# Fitting a minibinder to a NUDIX hydrolase

An arginine projects from a strand of this Actinomycetes NUDIX hydrolase, placing a positive charge beside a patch of hydrophobic side chains. A 76-residue minibinder is modelled against both. All structures and outcomes here are computed, so they are plausible predictions that no measurement has checked.

Target sequence: MGAVIADADRKVLLLHRPADDYLGGLWELPSGGVDTGESLIEALRREVAEETALTVTSVGGYLGHFDYRSGSGRATRQFNFTTTVAGETVTLTEHDAYLWAGRTQQNKASSAVQAVLDTWRDQAA

Starting binder: MSFENLSEKEKKIYLLLRRIFGKEVEENPNFDEIIIKSLPELIKIQLGIDISEEEAKEQFKFMLKELRKEYERKKQ

Predicted starting complex, target first:
Amino acid sequence: MGAVIADADRKVLLLHRPADDYLGGLWELPSGGVDTGESLIEALRREVAEETALTVTSVGGYLGHFDYRSGSGRATRQFNFTTTVAGETVTLTEHDAYLWAGRTQQNKASSAVQAVLDTWRDQAA
Amino acid sequence: MSFENLSEKEKKIYLLLRRIFGKEVEENPNFDEIIIKSLPELIKIQLGIDISEEEAKEQFKFMLKELRKEYERKKQ
Repeated sequence: MGAVIADADRKVLLLHRPADDYLGGLWELPSGGVDTGESLIEALRREVAEETALTVTSVGGYLGHFDYRSGSGRATRQFNFTTTVAGETVTLTEHDAYLWAGRTQQNKASSAVQAVLDTWRDQAA
Repeated sequence: MSFENLSEKEKKIYLLLRRIFGKEVEENPNFDEIIIKSLPELIKIQLGIDISEEEAKEQFKFMLKELRKEYERKKQ
């Protein structure tokens, strides 16, 4: 599950993986796997809360998916959604930095995440 | 049952499920249980439609059946 969270200026929340972590140095969406017994949306809410301390108030449109290999080596598919949260105060747990990324800063993300952000921008209004 | 015999509500659900899960189901069938559990909430969020898990499961199974027919036609 991955969340595209934007502020009022259409800046998107990106999280930085620590350099010594798996895929270290990447900027990515708030995201994570589905726990046993969870739905996809329950996992999205939990992962956003765990990684950022933001509370999801609604889940919006589907933005597509991409594949990657997890830290355990498992082939994983990330489903991405427009996500609305309460507030903008981010408290990190496992990531070492965050950014409310404007249009040019969104290029810090992987090509897969940039494609998701392209879809999100095309749904503009 | 066929797509053209679905109600307008059921057609919306079919197209949604196909858009979100069509490729995933073909490539990674081990998501079926997680997907089934997710369906009522996803359908409510995306379409504003209230549906039981059992009805959503039936719609998902129908979508799978239609995808398999398409795959078999393309092999010819």

The arginine is target Arg77, which faces the loop between the binder's first two helices. Those helices cover target Leu40, Ile41, Tyr62, Phe79 and Phe81. Each variant is made from, and compared with, the best design so far, called the baseline.

## The loop and the second helix

What do Glu24→Ala, Phe31→Asn, Lys37→Gly and Ile45→Leu do together? They are computed to be unfavorable. In the baseline, binder Glu24 forms a salt bridge with target Arg77, and binder Ile45 rests on target Ile41 and Val59. The variant cannot be placed reliably, so its contacts are unknown.

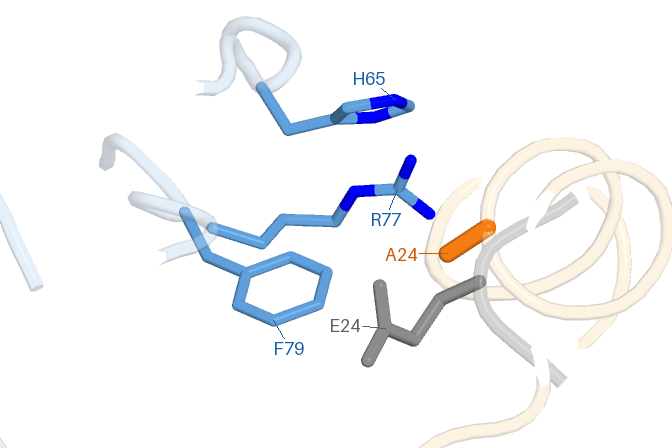
Glu24→Ala near target His65, Arg77 and Phe79, with the old side chain gray, the new one orange and target residues blue. Throughout, dashed lines are the polar contacts of just the one model drawn; the text follows the consensus of the predictions, so the two can differ.

How do Glu24→Val, Glu27→Asn, Lys37→Leu and Ser38→Asp fare? The calculation disfavors them and finds no dependable pose. Both glutamates that paired with target Arg77 are gone, and a charge replaces the serine against target Leu40, where it may be hard to accommodate.

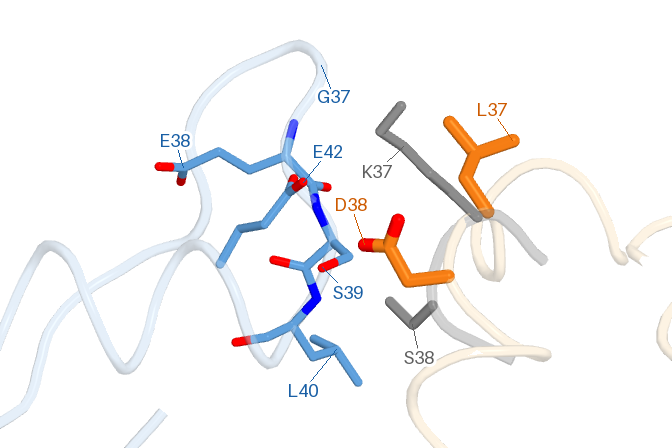
Ser38→Asp and Lys37→Leu, laid onto the baseline pose near target Gly37, Glu38 and Leu40.

What about Phe21→Tyr, Lys37→Tyr, Leu42→Ile and Gln46→Ser? This set is computed to be unfavorable, with an uncertain placement. Binder Gln46 hydrogen-bonds to the backbone of target Gly60 in the baseline, and serine may be too short to reach it.

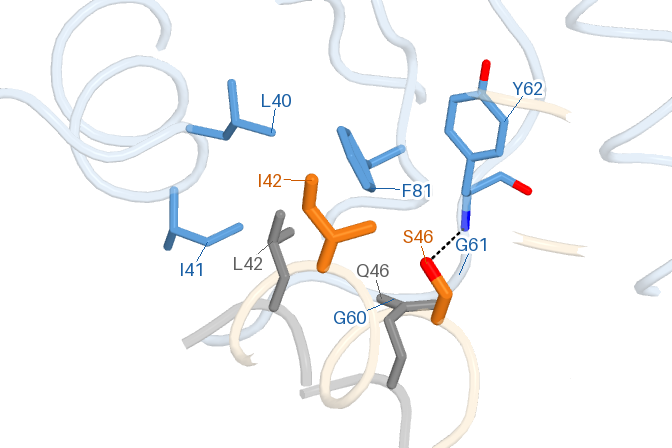
Gln46→Ser and Leu42→Ile near target Ile41, Gly60 and Phe81.

What follows from Glu24→Asn, Glu27→Trp, Ile34→Leu and Glu41→Trp? The variant is disfavored, and its position is unresolved. It removes the salt bridges to target Arg77 and the one from binder Glu41 to target Arg45, though their separate costs are unknown.

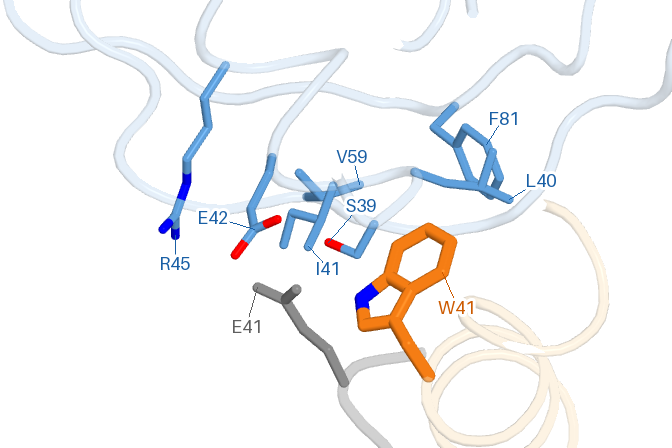
Glu41→Trp near target Ser39, Ile41 and Arg45.

What does Ser38→Val do alone? It is computed to be unfavorable, leaving no trustworthy pose. The binder's serine sits against target Leu40 and hydrogen-bonds to its backbone. Valine is branched and lacks a hydroxyl, which suggests that this spot needs a small polar group.

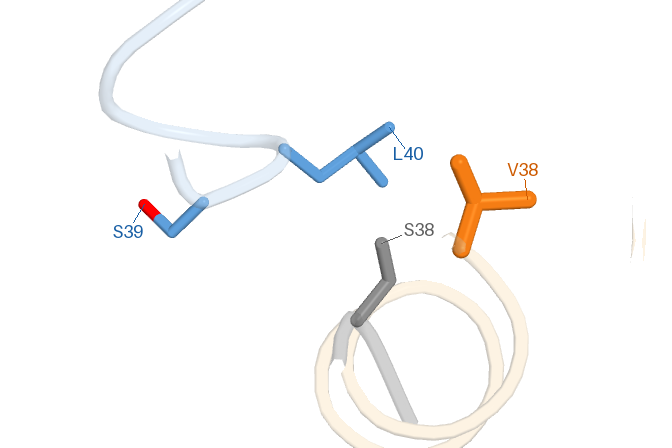
Ser38→Val beside target Ser39 and Leu40.

How does Glu27→Tyr compare? It is computed to be about neutral and is not kept. The salt bridge to target Arg77 disappears and tyrosine finds no lasting partner, so that bridge probably contributes little.

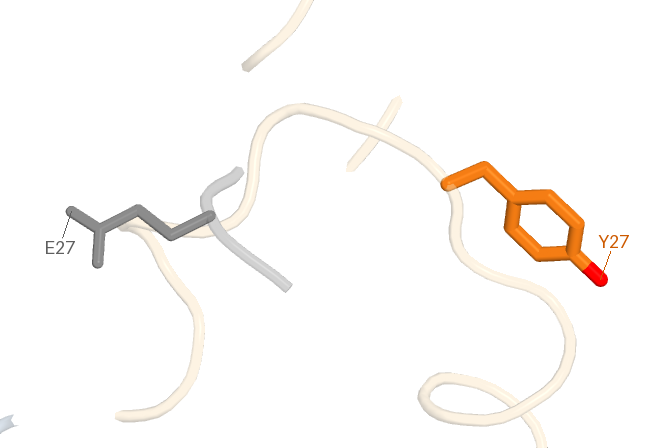
Glu27→Tyr, with the old binder laid onto the new pose.

What happens with the charge reversal Lys23→Glu? It is favored by the calculation and becomes the baseline. Where lysine only leans on target His65, glutamate hydrogen-bonds to it, and binder Phe31 gains contact with target Phe79. An acid plausibly suits the neighborhood of target His65 and Arg77 better than another positive charge.

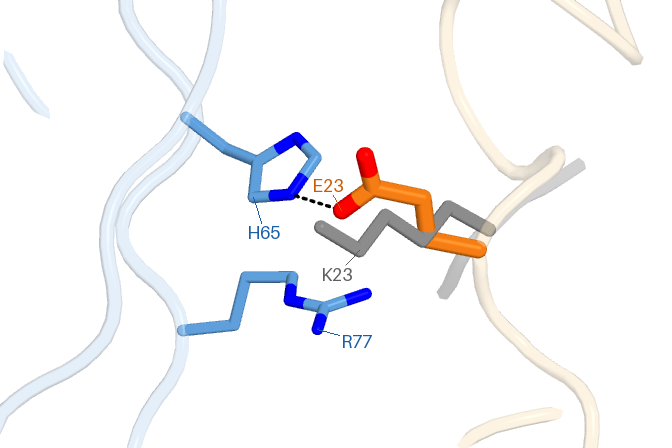
Lys23→Glu beside target His65 and Arg77.

## The hydrophobic patch and its rim

How does Leu42→Met fare? It is computed to be unfavorable. Methionine keeps leucine's contacts with target Ile41 and Phe81 and also reaches target Leu40. The contacts do not explain the result, although holding a more flexible side chain still may carry a cost.

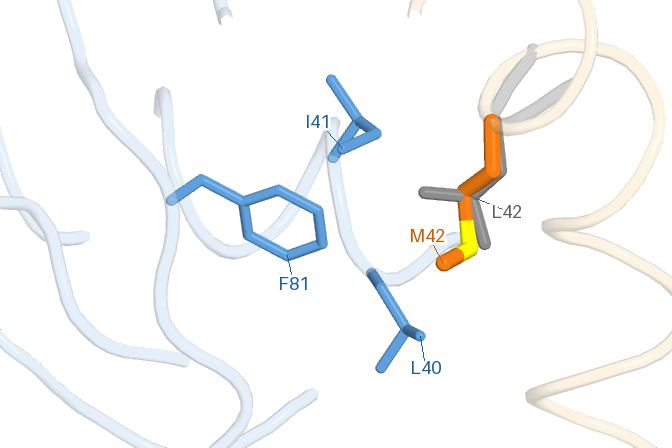
Leu42→Met among target Leu40, Ile41 and Phe81.

What comes of Phe31→Leu, Lys37→Arg, Glu41→Lys and Gln46→Arg? The calculation strongly disfavors them and cannot settle on an arrangement. Lysine at binder position 41 may turn attraction to target Arg45 into repulsion. The glutamine that bonds to the backbone of target Gly60 and Tyr62 is also replaced.

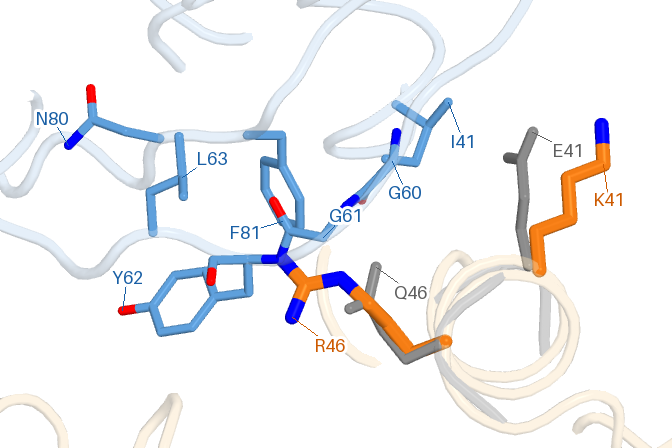
Glu41→Lys and Gln46→Arg, laid onto the baseline pose near target Ile41, Gly60 and Tyr62.

What is the effect of Asn28→Gln? It is computed to be roughly neutral, so the baseline stands. Asparagine has no steady partner, while the longer glutamine hydrogen-bonds to the backbone of target Ala75. Binder Glu23 and Glu24 gain backbone hydrogen bonds to target Arg77, but the Glu24 salt bridge is lost, perhaps cancelling the gains.

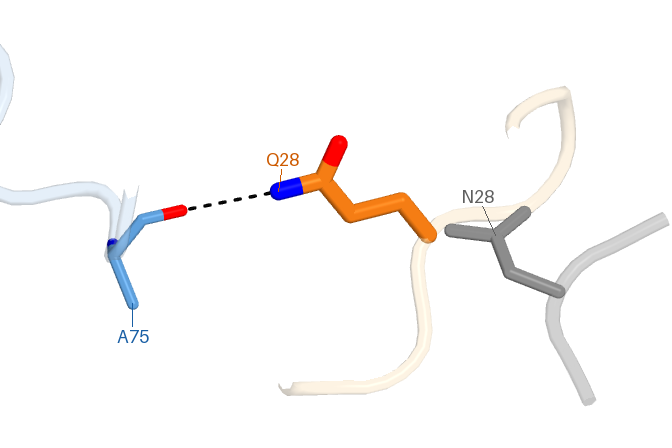
Asn28→Gln near target Ala75, with the old binder laid onto the new pose.

How do Phe21→Leu, Glu24→Met, Leu42→Ile and Ile45→Gly perform? They are disfavored by the calculation. Binder position 21 leaves target Leu40 and Phe79, position 45 only grazes the surface, and binder Gln46 loses its bond to target Gly60. Methionine touches target Arg77 without a salt bridge, while binder Ile42 retains leucine's partners. Reduced hydrophobic packing is a likely contributor.

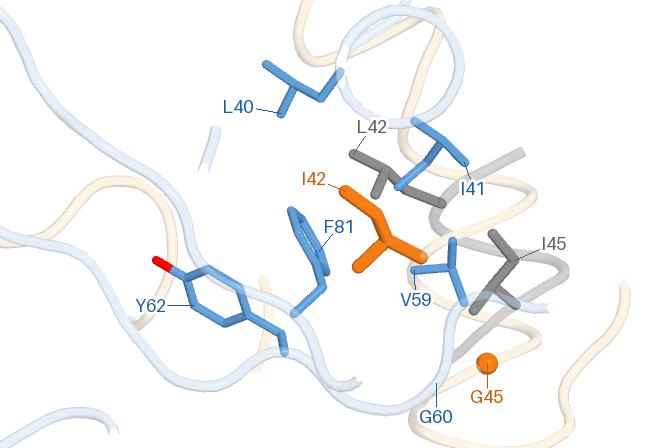
Leu42→Ile and Ile45→Gly near target Ile41, Val59 and Phe81.

## The loop against the target's strands

What results from Glu23→Lys, Glu24→Tyr, Lys37→Glu and Ser38→Ala? The combination is computed to be strongly unfavorable, with no reliable placement. It removes the binder groups that bond to target His65, Arg77 and Leu40. Earlier single mutations at positions 23 and 38 suggest that both contribute.

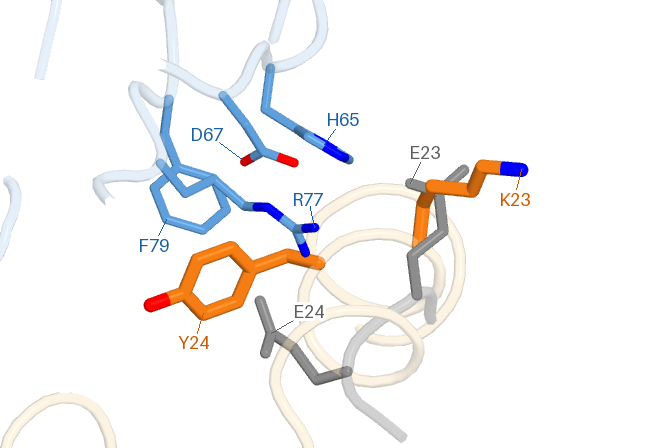
Glu24→Tyr and Glu23→Lys, laid onto the baseline pose near target His65, Asp67 and Arg77.

What do Glu24→Arg, Asn28→Gln, Phe31→Lys and Ile34→Thr do together? They are strongly favored by the calculation, and all enter the baseline. Binder position 24 trades its salt bridge with target Arg77 for one with target Asp67. Despite the nearby like charge, it makes a backbone hydrogen bond to Arg77, as does binder Glu23, which now touches target His65 without bonding to it.

Binder Gln28 only brushes the target, Lys31 gives up the contact with target Phe79, and Thr34 loosens those with target Val34 and Leu40. Better seating of the loop may explain the gain, but no single mutation can take the credit.

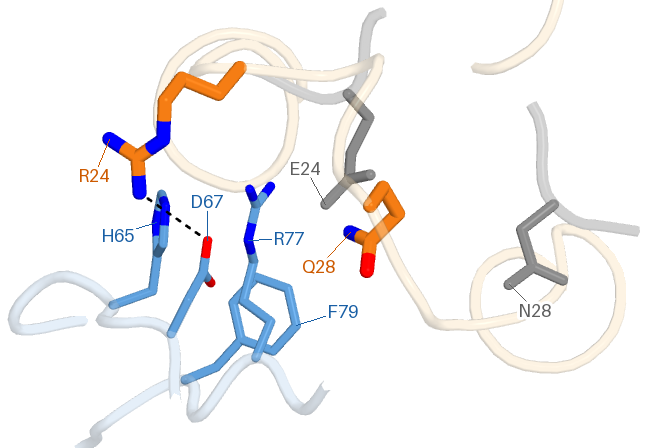
Glu24→Arg and Asn28→Gln near target Asp67, Arg77 and Phe79, with the old binder laid onto the new pose.

## The first helix and its neighbors

What about Ile20→Leu, Phe21→Tyr, Glu27→Leu and Lys37→Glu? The variant is strongly disfavored, and its pose is uncertain. In the baseline, binder Ile20 and Phe21 cover target Tyr62, Phe79 and Leu40, where altered branching or an added hydroxyl may fit poorly. The new glutamate could also repel target Glu38.

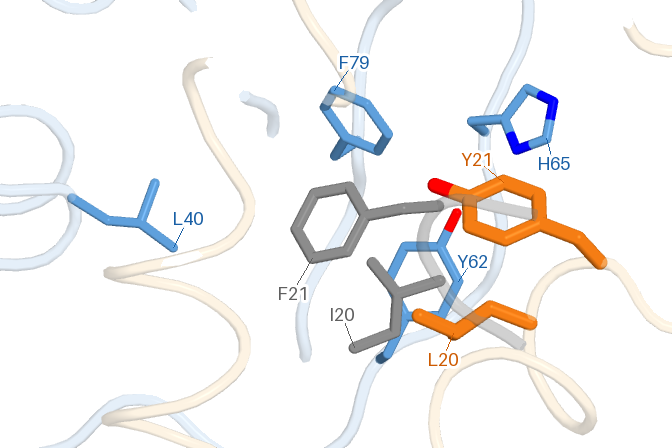
Ile20→Leu and Phe21→Tyr near target Leu40, Tyr62 and Phe79.

What does Phe21→Ile do alone? It is computed to be strongly unfavorable. Isoleucine makes a backbone hydrogen bond to target Arg77 but loses the ring's packing against target Leu40 and Phe79. Binder Glu23 and Arg24 also lose their backbone bonds to Arg77, suggesting that the ring both fills the patch and positions the loop.

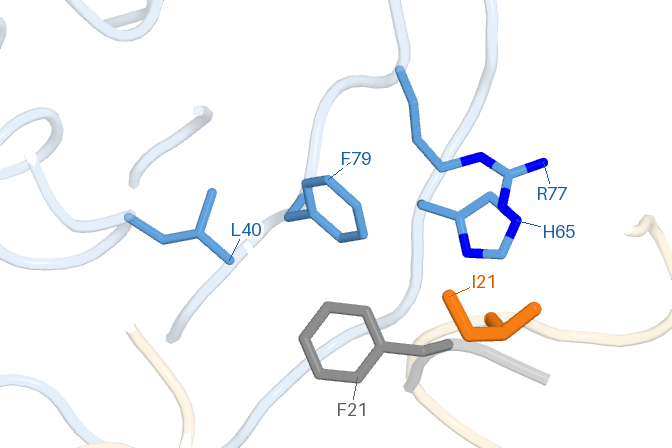
Phe21→Ile near target Leu40, Arg77 and Phe79.

How does Glu23→Thr compare? The calculation disfavors it. Threonine hydrogen-bonds to target Arg77 but no longer touches target His65, and binder Arg24 loses its bonds to target Asp67 and Arg77. Glutamate seems to help hold its neighbor in place.

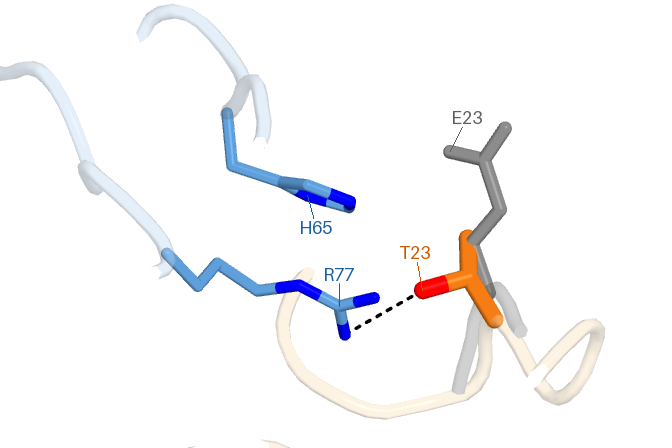
Glu23→Thr beside target His65 and Arg77.

What follows from Arg19→Asp, Phe21→Met, Glu27→Asp and Lys37→Met? They are computed to be strongly unfavorable, with no clear docking position. Losing the ring at binder position 21 is a plausible cause, though the lysine that bonds to the backbone of target Gly37 goes too.

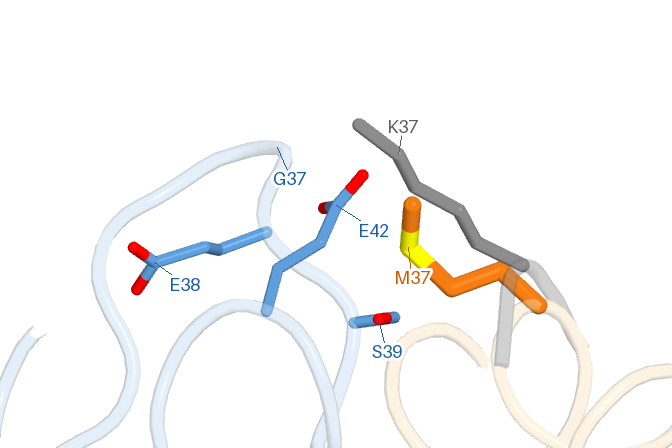
Lys37→Met near target Gly37, Glu38 and Ser39.

How do Ile20→Trp, Gln28→Asp, Pro29→Glu and Ile45→Trp fare? The calculation strongly disfavors them and leaves the pose unresolved. Tryptophans may crowd the surfaces that the isoleucines cover, including target Tyr62 and Val59. The loop also loses a rigid proline lying along target Ala75, Thr76 and Arg77.

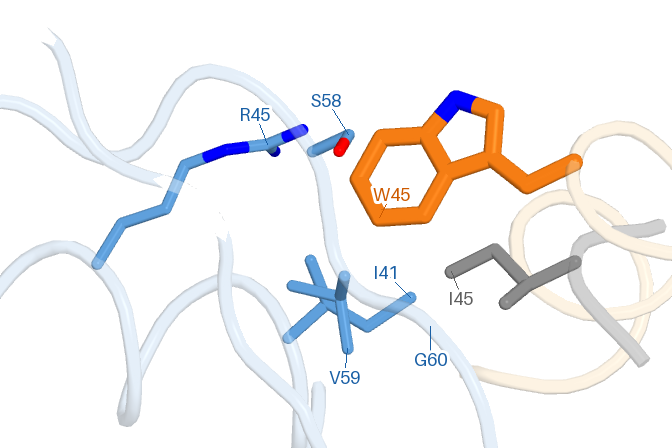
Ile45→Trp near target Ile41, Val59 and Gly60.

What happens with Ile20→Asp, Gln28→Asp, Ile45→Phe and Lys65→Glu? This set is computed to be strongly unfavorable and cannot be placed with confidence. Aspartate at binder position 20 would put a charge against target Tyr62 and Phe79, probably at a high cost in lost hydration. Binder Lys65, on the third helix, has no steady target contact to lose.

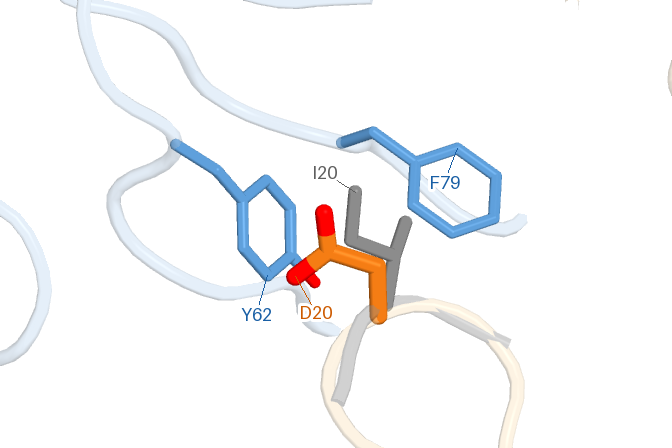
Ile20→Asp, laid onto the baseline pose near target Tyr62 and Phe79.

## The whole interface

The best design carries Lys23→Glu, Glu24→Arg, Asn28→Gln, Phe31→Lys and Ile34→Thr. The calculation strongly favors it over the start and predicts its interface with confidence.

Final binder: MSFENLSEKEKKIYLLLRRIFGERVEEQPNKDETIIKSLPELIKIQLGIDISEEEAKEQFKFMLKELRKEYERKKQ

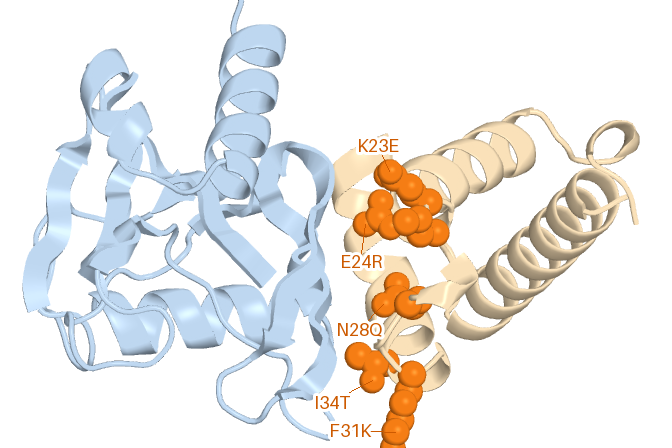
The final complex, with the target pale blue, the binder pale orange and side chains that differ from the start as orange spheres.

The predictions favor a hydrophobic center built on binder Phe21, against target Leu40 and Phe79, with medium-sized aliphatic side chains at binder positions 20, 42 and 45. Around it, they favor a small hydrogen-bonding serine at binder position 38. Binder Lys37 and Gln46 bond to the target backbone and binder Glu41 pairs with target Arg45, though these three are tested only in combinations. In the binder's loop, the preferred arrangement has Glu23 beside target His65 and Arg24 paired with target Asp67, both making backbone hydrogen bonds to target Arg77.

The predictions argue against replacing the binder's Phe21 ring, or using valine at 38, methionine at 42, or lysine or threonine at 23. More tentatively, they discourage bulky rings at 20 and 45, an acid at 20 or 37, and a positive charge at 41.